Design review of a minibinder against a Spirotrichea START domain-containing protein

The target was a START domain-containing protein from Spirotrichea, and the sequence used may represent just one of its domains.

Target sequence: MVESNLQELTSRLQSEKDWHQSAIFTEKGEILANIKAVLKPDEIQFYIKAYDDRDTTVGEGFYINDVHFDVHRFHPPLIYGRRGGPDDGEGIALCRVKPRTQVGDERYWYLLITYLLPILSAKAVPQMVKFSETYRKNNNLYHYILVGNPE

Starting minibinder, 73 residues: SRREEIIEGYQEALAEALALYQEEGDPERGIEVLERALAQMARDGDSDDDEDPLDLRGQARLLLKFLRRKAAQ

The site on the target comprised a loop from Leu117 to Leu120, the helical residues Ser121 to Lys123, another loop from Gly85 to Asp87, and the strand residues His72, Arg73, Tyr80 and Arg82. The binder faced it with its first and third helices and the loop preceding the third.

All structures and outcomes here were computed, and none was tested experimentally. Each variant was compared with the parent sequence, meaning the best design at that point.

Methionine in place of the binder's Arg69 produced essentially unaltered predicted binding. This third-helix arginine had rested against the target's Pro86 and Asp87, forming a salt bridge with the latter. Methionine touched both without the charge, suggesting that the bridge contributed little. The replacement was not kept.

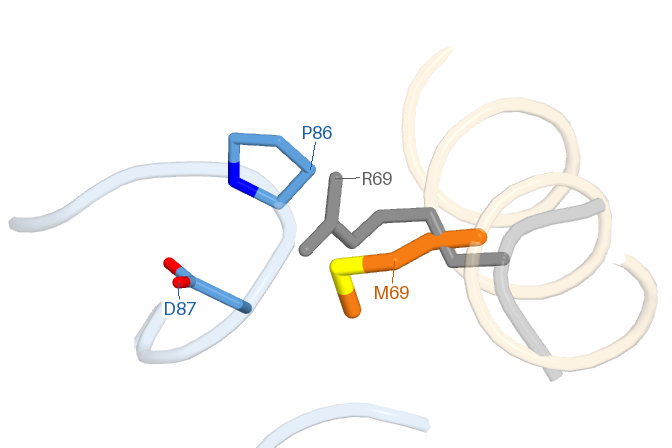
Methionine (orange) in place of the binder's Arg69 (gray), with target residues Pro86 and Asp87 (blue). Only one of the repeated predictions is pictured each time, with dashes for its possible hydrogen bonds; the discussion ignores those that don't recur across predictions.

With isoleucine in place of Gln22, the computed verdict was severe impairment. The glutamine, in the first helix, had lain against the target's Pro118, and the variant could not be placed reliably on the target. Isoleucine branches close to the backbone and may have fitted poorly where a flexible, polar side chain had been.

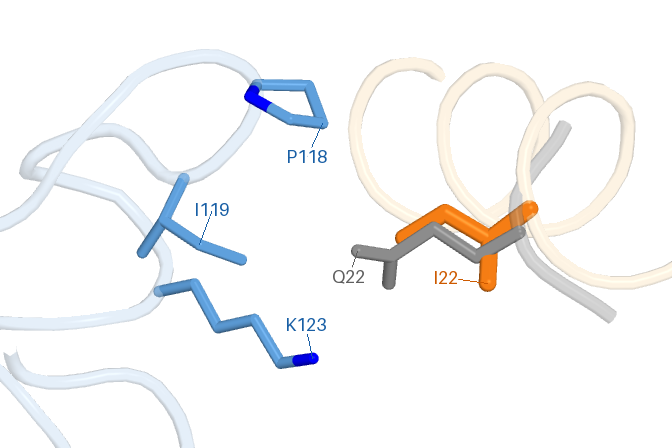
Isoleucine in place of Gln22, with the target's Pro118, Ile119 and Lys123.

With arginine in place of Leu63, the binder was predicted to bind far worse. Leucine had met the target's Pro118 from the third helix, and no dependable binding arrangement emerged without it. A long, charged side chain was probably ill suited to this nonpolar contact.

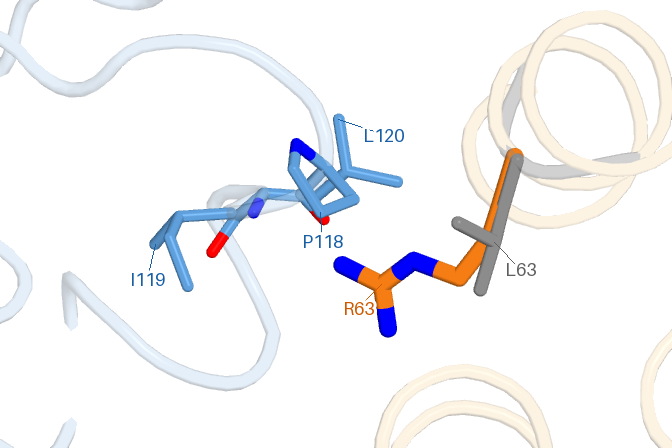
Arginine in place of Leu63, overlaid on the parent's pose, with the target's Pro118, Ile119 and Leu120.

After aspartate was put in place of Leu62, the binder showed a large loss in predicted affinity. This third-helix leucine had touched the target's Arg82 and Leu120, whereas the variant's position was uncertain. Although aspartate could in principle pair with arginine, the loss of hydrophobic surface apparently mattered more.

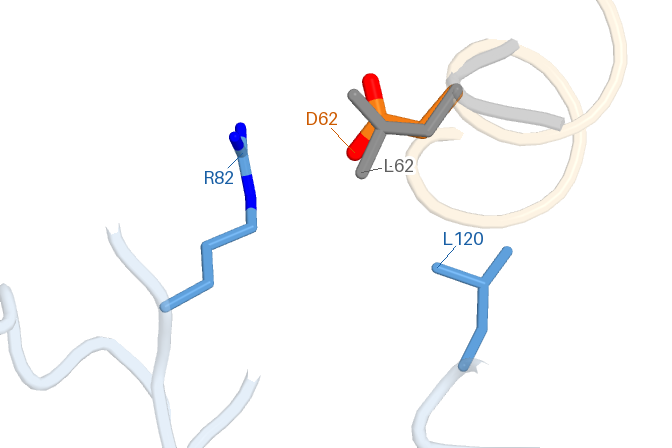
Aspartate in place of Leu62, overlaid on the parent's pose, with the target's Arg82 and Leu120.

Following the introduction of leucine in place of Phe66, modelled binding was greatly reduced. The ring had extended from the third helix over the target's Leu117 and Pro118, and leucine gave no convincing complex. Hydrophobicity alone seemed insufficient, perhaps because the loop called for a broad, flat partner.

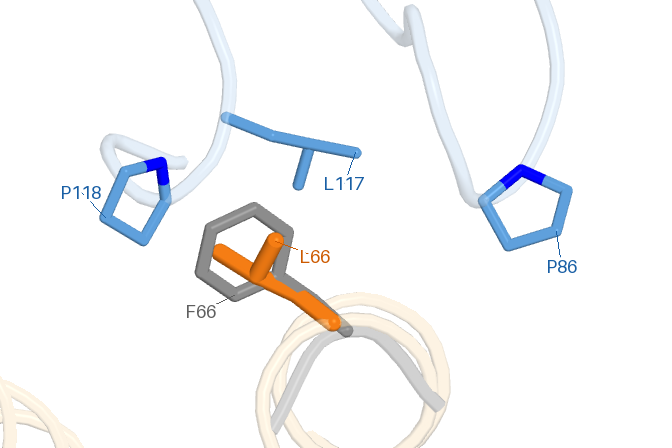
Leucine in place of Phe66, overlaid on the parent's pose, with the target's Pro86, Leu117 and Pro118.

When tryptophan stood in place of Gln59, predicted binding went down sharply. From the third helix, glutamine had contacted the target's Leu120, Ser121 and Ala122 and hydrogen bonded to the backbone of the last two. The variant had no well-defined placement, probably because the bulky ring could neither fit there nor reproduce those bonds.

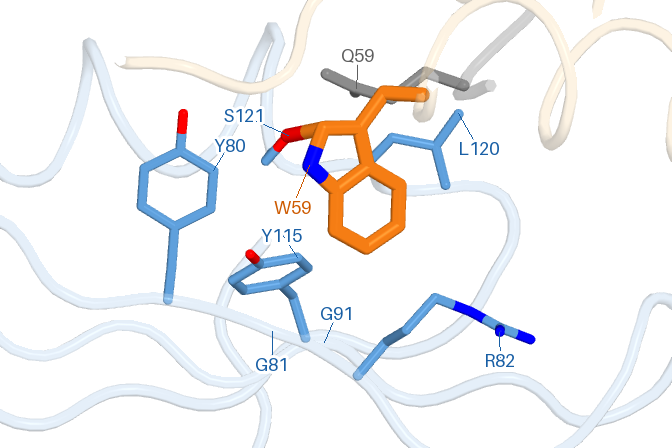
Tryptophan in place of Gln59, with target residues including Tyr80, Arg82, Leu120 and Ser121.

Valine in place of Leu54, leucine in place of Phe66 and lysine in place of Arg69 together produced much weaker predicted binding. Leu54, in the binder's loop, had touched the target's Val125 and made a backbone hydrogen bond to Tyr80, while the other two had met the target's loops. No trustworthy pose remained. Leucine at 66 had been very damaging alone, so the other replacements could not be judged.

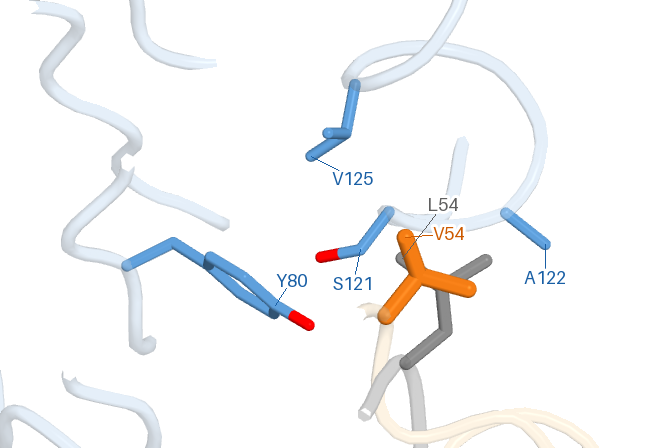
Valine in place of Leu54, with the target's Tyr80, Ser121, Ala122 and Val125.

For valine in place of Phe66, the modelled verdict was a major impairment. The ring that had covered the target's Leu117 and Pro118 was gone, and the binder's orientation became uncertain. Valine is smaller than leucine and less suited to a helix, and the result supported a need for a large, probably aromatic side chain.

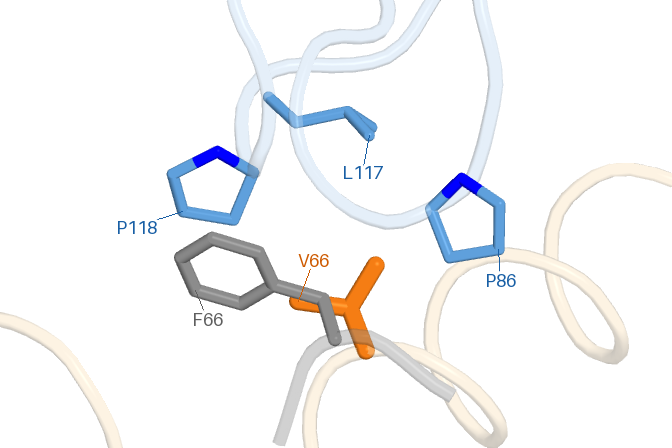
Valine in place of Phe66, with the target's Pro86, Leu117 and Pro118.

With histidine in place of Asp50, the binder was expected to bind about the same. This loop aspartate had only grazed the target's His75, and histidine made no consistent contact. The position appeared peripheral, and the parent sequence was retained.

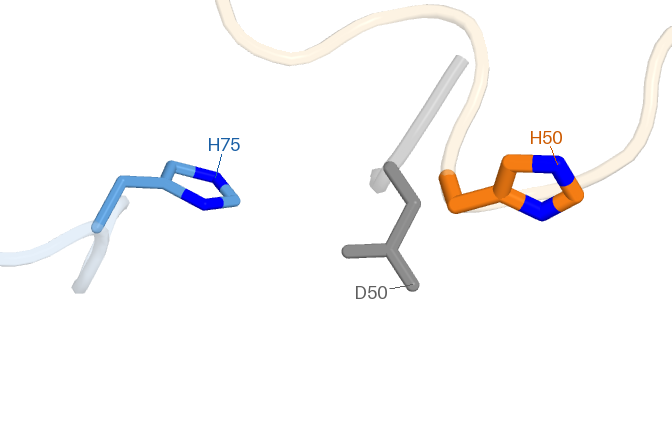
Histidine in place of Asp50, with the target's His75.

After receiving lysine in place of Leu18, glutamine in place of Asp55 and glutamate in place of Arg69, the binder showed a steep loss in computed affinity. Leu18, in the first helix, had leaned on the target's Pro118 and Lys123, while Asp55 and Arg69 had formed salt bridges with the target's Arg73 and Asp87. The variant lacked a reliable pose. Losing both bridges and bringing like charges toward Lys123 and Asp87 could all have contributed.

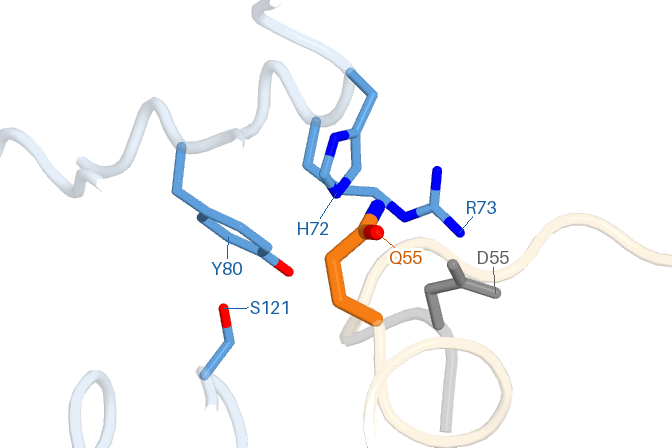
Glutamine in place of Asp55, overlaid on the parent's pose, with the target's His72, Arg73, Tyr80 and Ser121.

Following the introduction of tyrosine in place of Leu63, predicted binding was reduced. The loss was smaller than with arginine, although this complex was also too uncertain to interpret. Tyrosine may have preserved some of leucine's nonpolar character while being too bulky beside the target's Pro118.

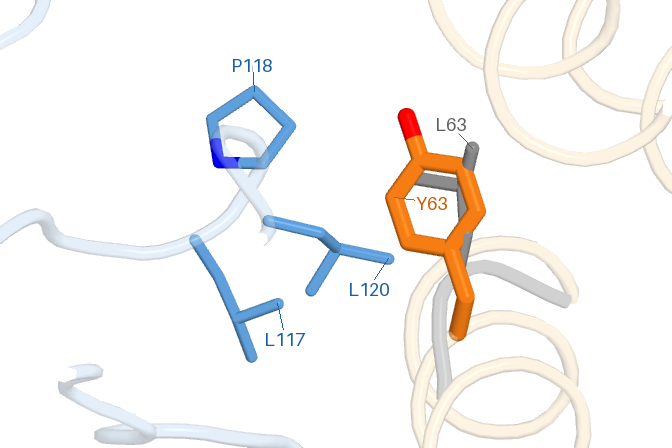
Tyrosine in place of Leu63, with the target's Leu117, Pro118 and Leu120.

With arginine in place of Leu18, phenylalanine in place of Asp52 and arginine in place of Phe66, modelled binding fell heavily. Asp52, in the loop, had merely brushed the target's Arg73, but the other two had both contacted its Pro118. No credible arrangement was found. Placing charges around that proline was a likely cause, though no replacement was isolated.

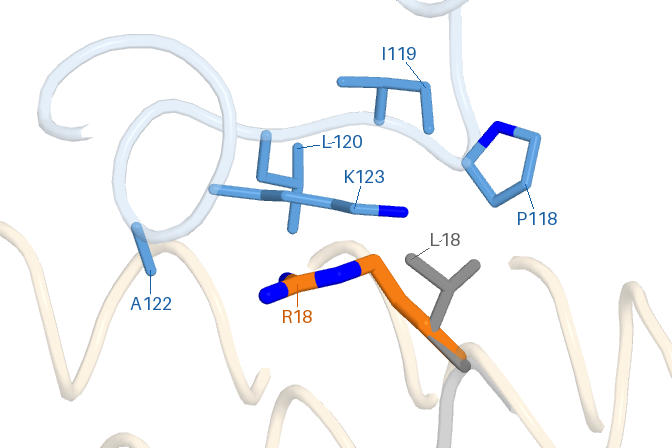
Arginine in place of Leu18, overlaid on the parent's pose, with target residues including Pro118, Ala122 and Lys123.

Arginine in place of Leu54 produced much tighter predicted binding, and this variant became the parent sequence. Leucine's contact with the target's Val125 and backbone bond to Tyr80 gave way to glancing contacts with Tyr80 and Ser121. Elsewhere, the binder's Gln59 gained a hydrogen bond to the target's Ser121, and its Asp49 lost a salt bridge to Arg73. The loop may have settled differently, but these contacts did not explain so large a gain.

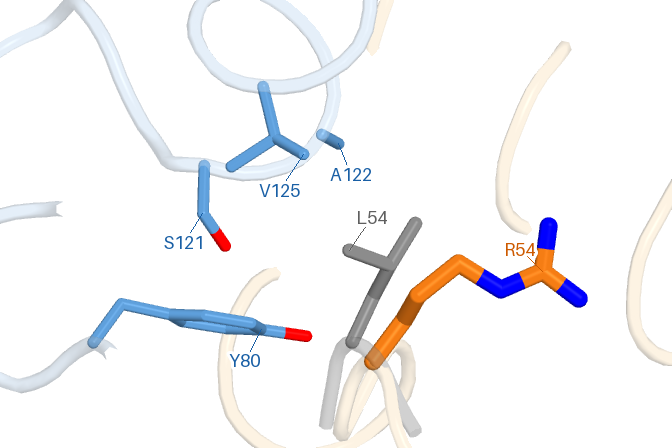
Arginine in place of Leu54, with the target's Tyr80, Ser121, Ala122 and Val125.

When valine was introduced in place of Leu63, the predicted verdict was severe impairment. Leucine had still been touching the target's Pro118, and the variant could not be positioned with confidence. Taken with arginine and tyrosine, the shorter valine suggested that this contact depended on leucine's reach and shape as well as its hydrophobicity.

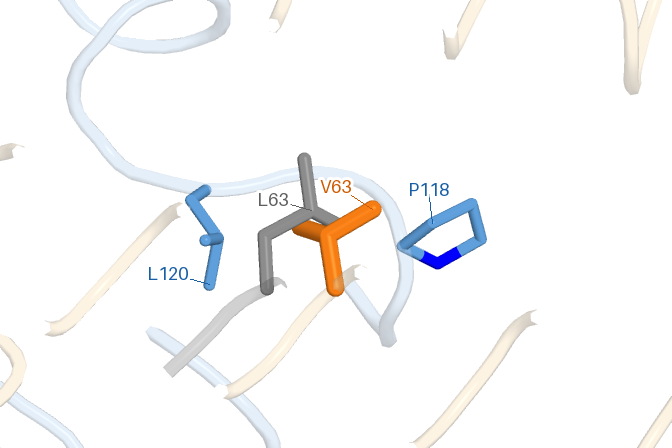
Valine in place of Leu63, with the target's Pro118 and Leu120.

With aspartate in place of Gln59, the binder was predicted to bind better, and the replacement was carried forward. Aspartate kept the hydrogen bonds to the target's Ser121 and Ala122, though it no longer packed against Ser121. The binder's Asp55 gained a hydrogen bond to the target's His72, and its Leu56 came against Ala122. A carboxylate plausibly suited the exposed backbone amides at the start of the target helix.

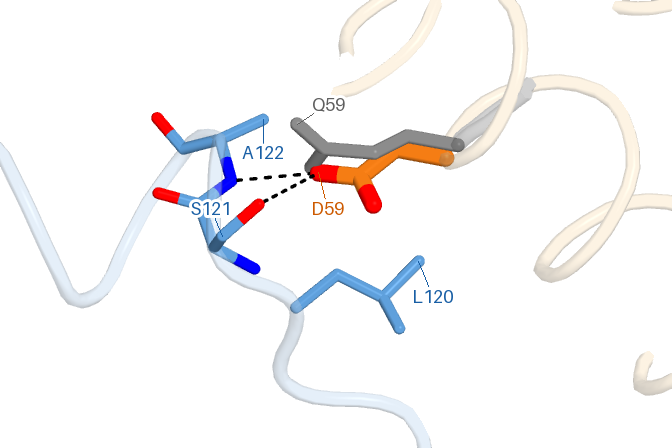
Aspartate in place of Gln59, with the target's Leu120, Ser121 and Ala122.

After taking glutamate in place of Asp55, lysine in place of Leu56 and glutamate in place of Asp59, the binder showed a large loss in modelled affinity. All three new residues hydrogen bonded to the target's Ser121. However, residue 55 left the target's His72 for Arg73 and Tyr80, residue 56 lost its contact with Ala122, and residue 59 lost its bond to the Ala122 backbone. The binder's Leu62 shifted to the target's Gly85 and Pro86, leaving Leu120 to the binder's Leu63. The longer side chains may together have crowded Ser121, and none was kept.

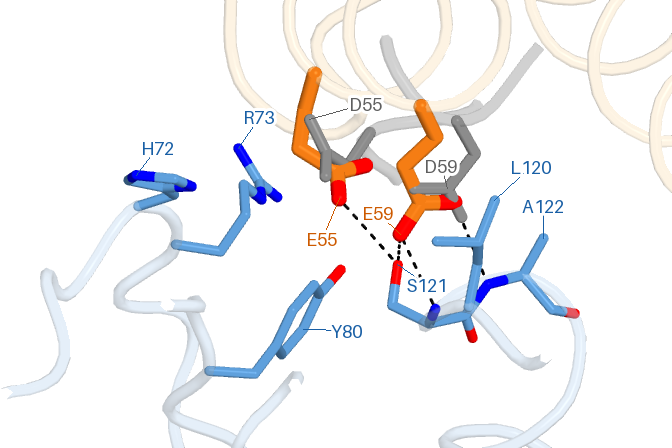
Glutamate in place of both Asp59 and Asp55, with the target's His72, Arg73, Tyr80, Leu120, Ser121 and Ala122.

Following the introduction of alanine in place of Met41, glutamine in place of Asp59 and alanine in place of Lys65, predicted binding was enhanced, and all three were kept. Position 41, in the second helix, had no persistent target contact before or after. Ala65 sat against the target's Pro86, which lysine had only skimmed. Gln59 retained the backbone bonds to the target's Ser121 and Ala122 but lacked the additional bond to Ser121.

In the same variant, the binder's Asp55 settled against the target's His72, and its Arg54 met Arg73 despite their like charges. Its Leu56 parted from Ala122, and its Leu62 from Arg82 and Leu120. These mixed changes offered no clear explanation, and they did not show that glutamine itself was preferable to aspartate.

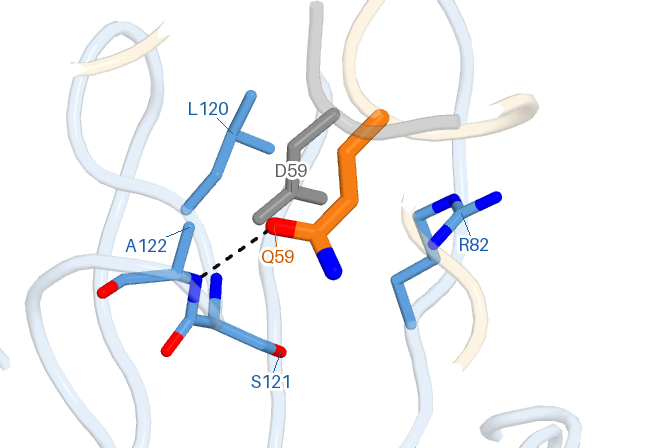
Glutamine in place of Asp59, with the target's Arg82, Leu120, Ser121 and Ala122.

This last variant was the best overall, with a confidently modelled interface and far better predicted binding than the starting design. It differed from the start by alanine in place of Met41, arginine in place of Leu54 and alanine in place of Lys65.

Final sequence: SRREEIIEGYQEALAEALALYQEEGDPERGIEVLERALAQAARDGDSDDDEDPRDLRGQARLLLAFLRRKAAQ

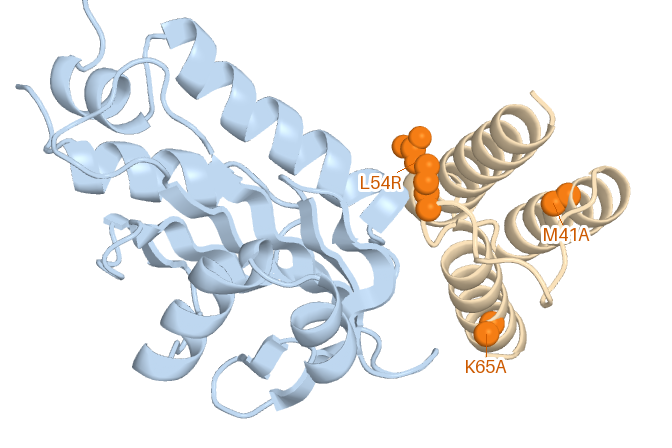
The final complex, with the target pale blue, the binder pale orange and side chains that differ from the start as orange spheres.

Overall, the predictions favored a binder that surrounded the target's Pro118 with Leu18, Tyr21, Gln22, Leu63 and Phe66. Single replacements supported glutamine at 22, leucine at 63 and an aromatic ring at 66, along with leucine at 62, which finally lay against the target's Gly85, Pro86 and Leu117. At binder position 59, they favored aspartate or glutamine, able to hydrogen bond to the target backbone at Ser121 and Ala122.

In the binder's loop, they favored arginine at 54, and the best design retained Asp55, paired with the target's His72 and Arg82. The alanines at 41 and 65 were supported only in combination, while positions 50 and 69 each tolerated a replacement. The predictions disfavored aspartate at 62, a change of size or charge at 63, smaller aliphatic residues at 66, isoleucine at 22, a bulky ring at 59, and lengthening residues 55, 56 and 59 together.